User: This site mixes small residues and exposed backbone with acidic and basic side chains, so a binder has to fit a surface whose chemistry changes from one patch to the next. The target is an Rrf2 family transcriptional regulator from Actinomycetes, possibly just one domain of it, and the binder is a 67-residue minibinder.

Target sequence: MDTRFSVAVHALVLVSQAEEPDGPITSARIATSTGVNASYVRKVMAGLGQAGIVGSHPGSAGYHMLMDPRDVTLLAVHDAACGHPVHAIDMHRTPNDACVVGRHIEPVLTPMFAEAEDALRRALASRTLADCITAMRARLSPAERAELNHGGTR

Starting binder: MSERERKRQQLIRMAAGSNVYVLRDGKDQGKIERLRKHFLRLFRHRGFSAEEAEEMWREVLEEAKAQ

How do the two meet?

Advisor: The binder's first helix brings M14, S18, Y21 and R24 to the target, and its second brings K31, R34, H38, L42 and R46. Every structure and every change in binding here is a computed prediction, with no measurement to confirm it.

User: Give me a call on binder mutation H38K: keep, cut, or indifferent?

Advisor: Cut; predicted binding worsens sharply. H38 hydrogen-bonds to the backbone of target G52 and rests against L66 and M67, whereas the mutant has no reliable placement on the target. A flexible, charged lysine probably cannot replace a compact ring that combines hydrogen bonding with nonpolar contact.

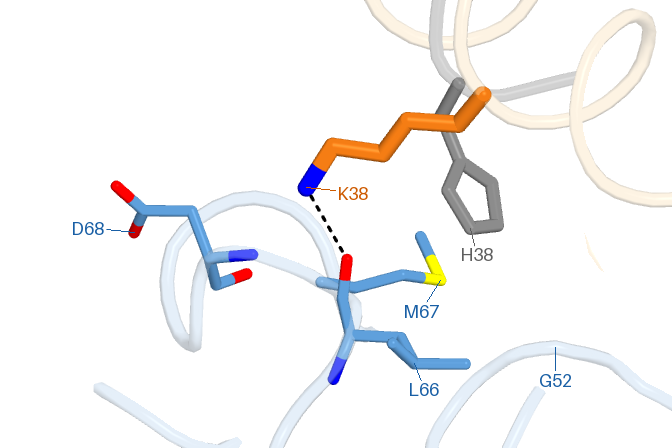
H38K near target G52, L66 and M67, with the old side chain in gray, the new one in orange and target residues in blue. In every panel, a dashed line is a polar contact in that particular model; the description keeps to bonds found in a majority of the models.

User: Report the expected binding outcome of S18I relative to the best design so far.

Advisor: Likely impaired. Serine and isoleucine both lie against target A76, so the contacts don't explain the loss. The larger, branched side chain may be an awkward fit there.

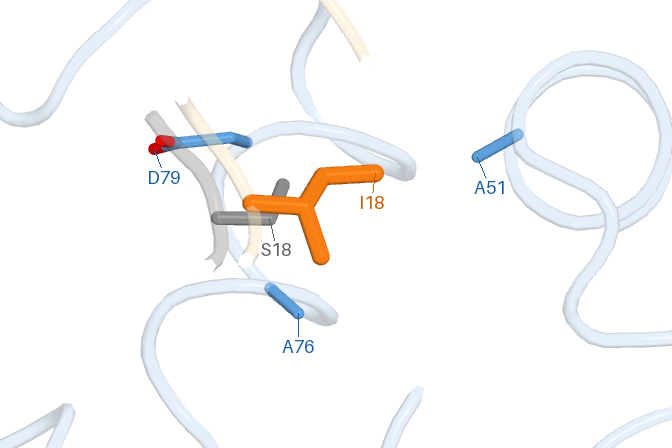
S18I beside target A51, A76 and D79.

User: What would you expect if Y21E were applied to the binder?

Advisor: Expect much weaker binding. Y21 hydrogen-bonds to target D118 and lies against R121, R122 and A125; with glutamate, no convincing complex emerges. An acid might seem suited to those arginines, but it gives up the broad aromatic surface and may be repelled by D118.

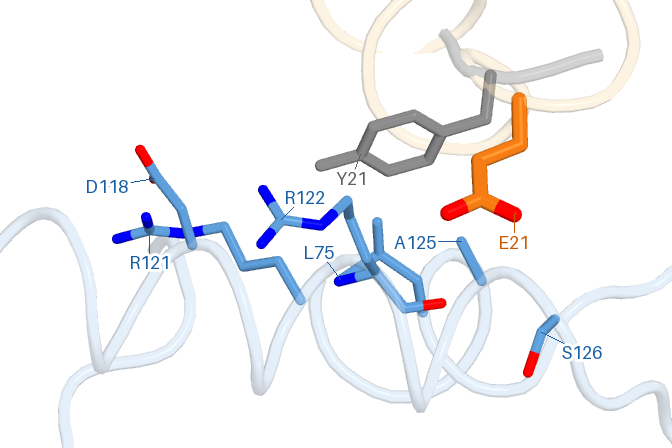
Y21E with target D118, R121, R122 and A125.

User: Evaluate the effect of Y21Q on affinity.

Advisor: Predicted affinity decreases greatly. Glutamine only grazes target R122, A125 and S126, without tyrosine's bond to D118 or its contact with R121. Binder R24 also moves away from target R122. Since glutamine is neutral, an unwelcome charge is probably not the whole problem at this position: the ring and its reach seem to matter.

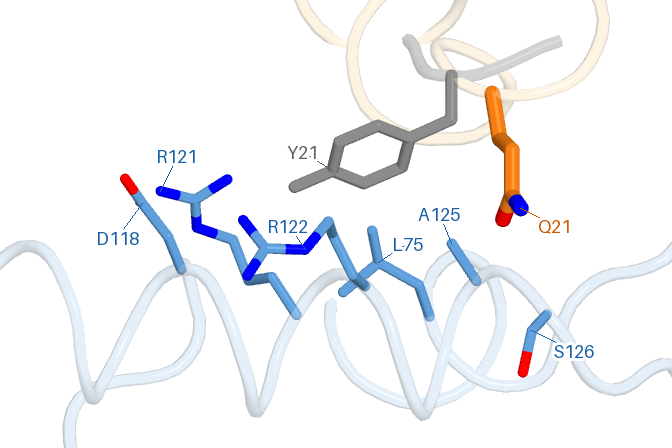
Y21Q with target D118, R122, A125 and S126.

User: What is the expected affinity change for the K31E mutant?

Advisor: A large predicted decrease. K31 donates a hydrogen bond to the backbone of target R70, and the mutant has no dependable bound arrangement. One plausible cause is that glutamate puts negative charge close to target D71.

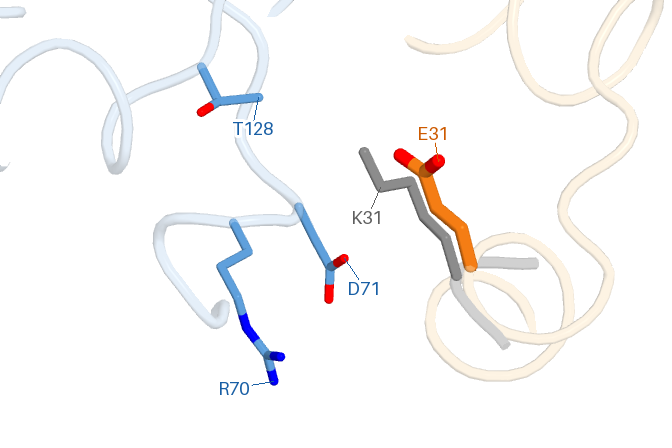
K31E near target R70 and D71.

User: Assuming R34K were built, would it beat the best design so far?

Advisor: Probably not; it is predicted to fall far short. R34 lies against target D71 and forms a salt bridge with it, despite the positive R70 nearby. Lysine keeps the charge, yet the mutant cannot be placed with confidence. Arginine's longer reach and flat, hydrogen-bonding tip may be what this pairing needs.

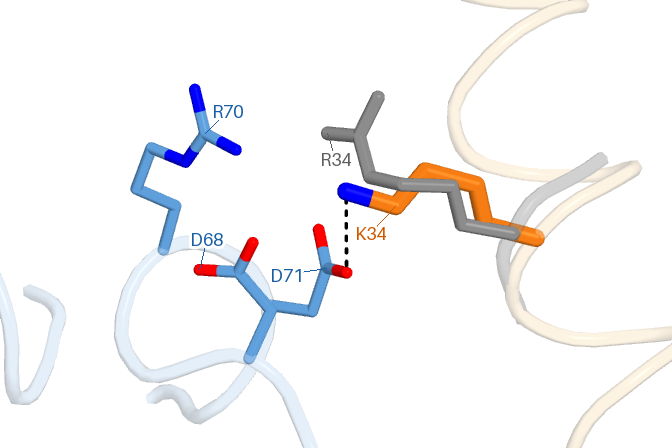
R34K beside target D68, R70 and D71.

User: Keep, cut, or indifferent on R34L?

Advisor: Cut; modelled binding is far worse, again with no trustworthy complex. Leucine would relieve any repulsion from target R70, but it cannot form the salt bridge to D71, and a hydrocarbon is probably a poor neighbour for both charges.

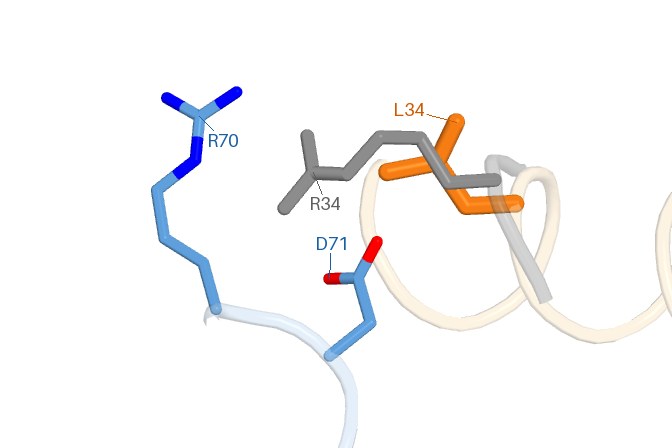
R34L beside target R70 and D71.

User: How should R34H compare with the best design so far?

Advisor: Likely severely impaired, and its position on the target is uncertain. Histidine is flat and can donate hydrogen bonds, but it is shorter than arginine and mostly neutral. Together, these replacements suggest that the bridge to target D71 depends on charge and geometry at once.

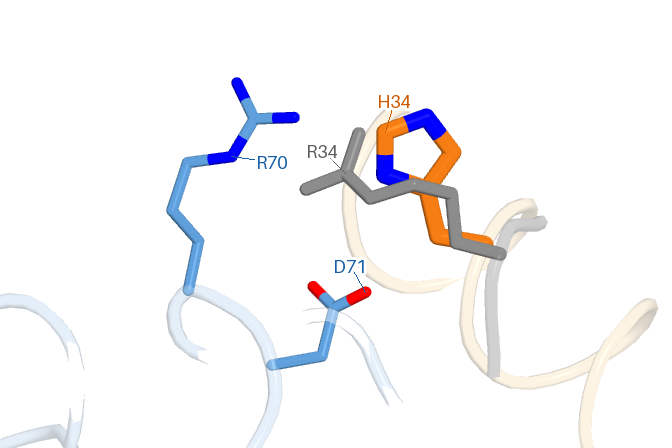
R34H with target R70 and D71.

User: What would you expect from L42F?

Advisor: Expect roughly unchanged binding. L42 sits against target G52, and phenylalanine keeps that contact while reaching A51 too. Meanwhile, binder R46 loses its hydrogen bond to the backbone of target G49, so gain and loss may cancel. Leucine stays, and the starting binder remains the best design so far.

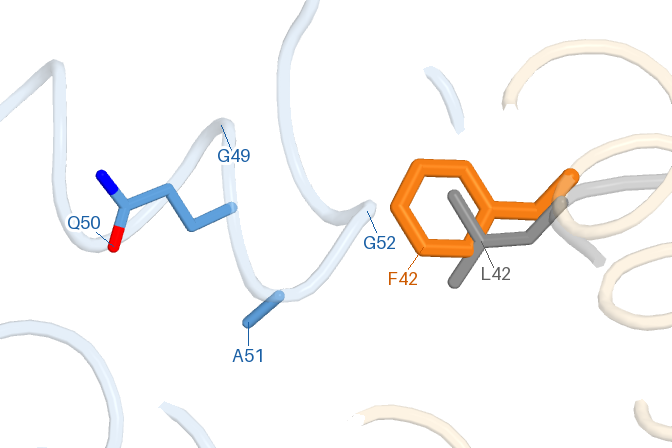
L42F near target G49, Q50, A51 and G52.

User: Evaluate what K31M does to affinity.

Advisor: Predicted affinity increases. Lysine's hydrogen bond to the backbone of target R70 goes, and methionine settles against D71 instead, so that bond appears dispensable. A neutral chain may suit a spot where lysine meets the positive R70 and glutamate would meet the negative D71. K31M is carried forward, making this mutant the best design so far.

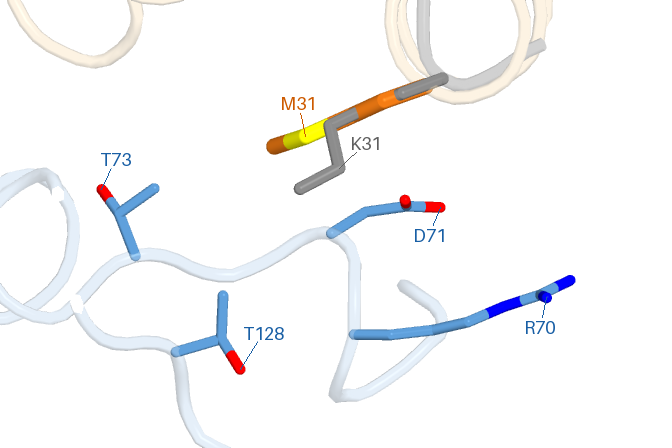
K31M with target R70, D71 and T73.

User: What affinity change is expected for K27A?

Advisor: None to speak of in the prediction. Position 27 is in a binder loop, and neither lysine nor alanine makes a lasting contact with the target, which probably explains the indifference. The mutation is not retained.

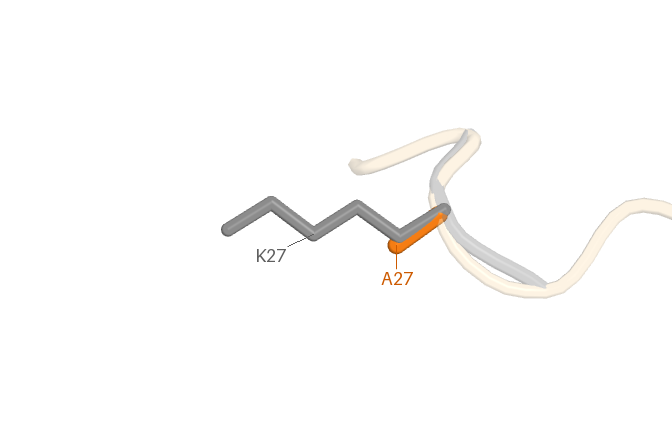
K27A, with no target residue close enough to be drawn.

User: If the R13A mutant were built, would it beat the best design so far?

Advisor: Probably not; they are predicted to be even. Although R13 is next to M14 in the binder's first helix, it has no consistent contact with the target, and neither does alanine. Adjacent residues in a helix point in different directions, so one can touch the target while the next stays clear. R13 stays.

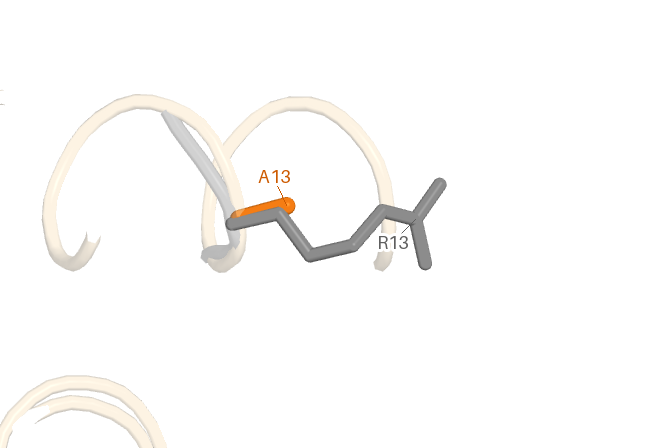
R13A, with no target residue near enough to show.

User: Give me a call on K37E: keep, cut, or indifferent?

Advisor: Indifferent; computed binding is flat. Neither side chain at this position in the second helix engages the target steadily. The neighbouring binder H38 gains a hydrogen bond to the backbone of target L66, but with no evident benefit. The best design so far still carries K31M alone.

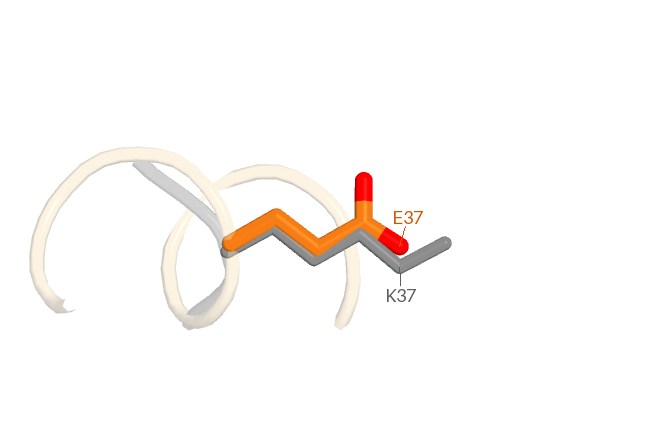
K37E, with no target residue within drawing range.

User: Report the expected outcome of Y21R against that design.

Advisor: Likely greatly impaired. In that design, Y21 touches target L75, D118, R121, R122 and A125 and hydrogen-bonds to D118. The arginine mutant finds no credible binding mode. Arginine could in principle pair with D118, but it would bring positive charge up against R121 and R122, and it lacks the aromatic ring.

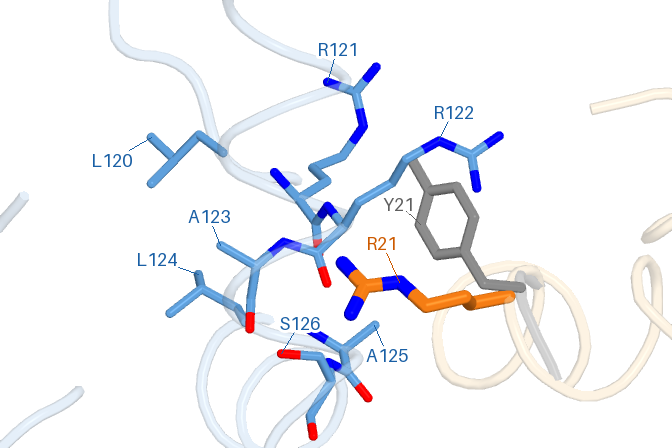
Y21R laid onto the earlier design's pose, with target R121, R122 and A125.

User: What would you expect if Y21T were tested against the target?

Advisor: Expect far weaker binding. Of tyrosine's partners, threonine reaches only target A125. Binder R24 also leaves the vicinity of target R122, and binder R34 stops resting against target R70. A hydroxyl on so short a side chain apparently cannot substitute for one at the end of a ring.

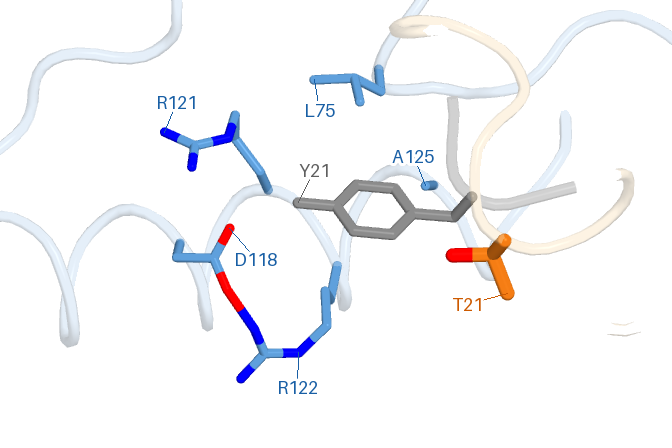
Y21T with target L75, D118, R121, R122 and A125.

User: Evaluate the effect of M14F on affinity.

Advisor: Modelled affinity decreases. M14 touches target A51; phenylalanine adds D79 and A80, and binder S18 gains a hydrogen bond to D79. On the other helix, however, R34 loses its packing against target R70, and H38 loses its contact with target L66. The rigid ring may shift the binder, gaining locally at a greater cost elsewhere. Methionine stays.

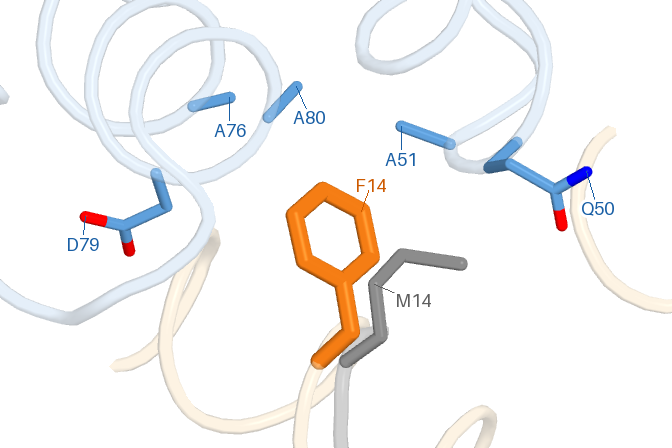
M14F near target A51, D79 and A80.

User: What is the expected affinity change for the N19Y mutant?

Advisor: A predicted increase. N19, in the first helix, makes no sustained contact with the target. Tyrosine lies against target T73 and A76 and hydrogen-bonds to the backbone of D71. Its length probably bridges a gap that asparagine leaves open, adding surface and a polar anchor while the existing contacts hold. N19Y is carried forward alongside K31M.

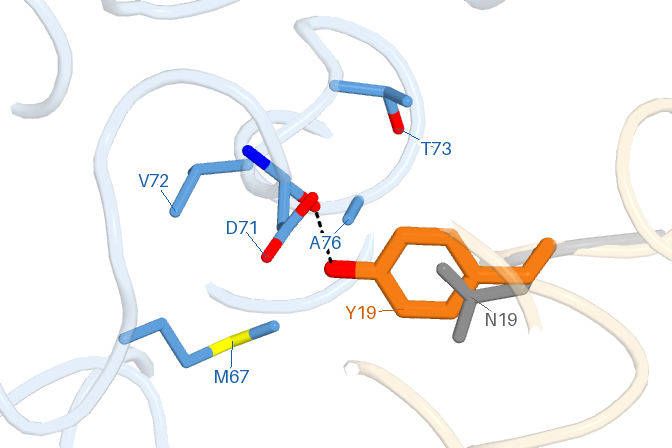
N19Y with target D71, T73 and A76.

User: Which design is best overall?

Advisor: The one carrying K31M and N19Y. It is predicted to bind far better than the starting binder, and its modelled interface is a confident one.

Final binder: MSERERKRQQLIRMAAGSYVYVLRDGKDQGMIERLRKHFLRLFRHRGFSAEEAEEMWREVLEEAKAQ

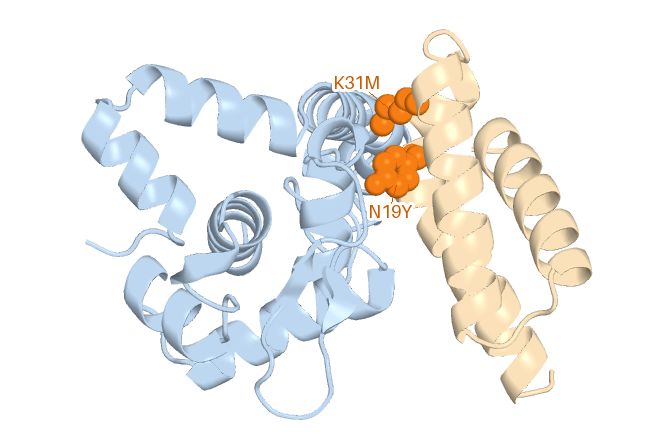
The whole final complex, with the target in pale blue, the binder in pale orange and the side chains that differ from the start as orange spheres.

User: So what does this target want from a binder?

Advisor: The predictions favor tyrosine at binder position 21, spanning the target patch from D118 to A125; arginine at 34, bridging to target D71; and histidine at 38, between the target's G52 backbone and L66 and M67. Every replacement tried at these positions carries a heavy predicted cost, even lysine for arginine.

Around target D71, they favor a neutral methionine at binder position 31 and a tyrosine at 19 that reaches the backbone while covering T73 and A76. They also prefer the small serine at 18 to isoleucine, and the flexible methionine at 14 to phenylalanine. Position 42 accepts leucine or phenylalanine, and the mutations at 13, 27 and 37, off the interface, make little difference.

They argue against an acid at 31, against giving up the ring at 21, and against added bulk that wins nearby contacts while loosening those on the other helix.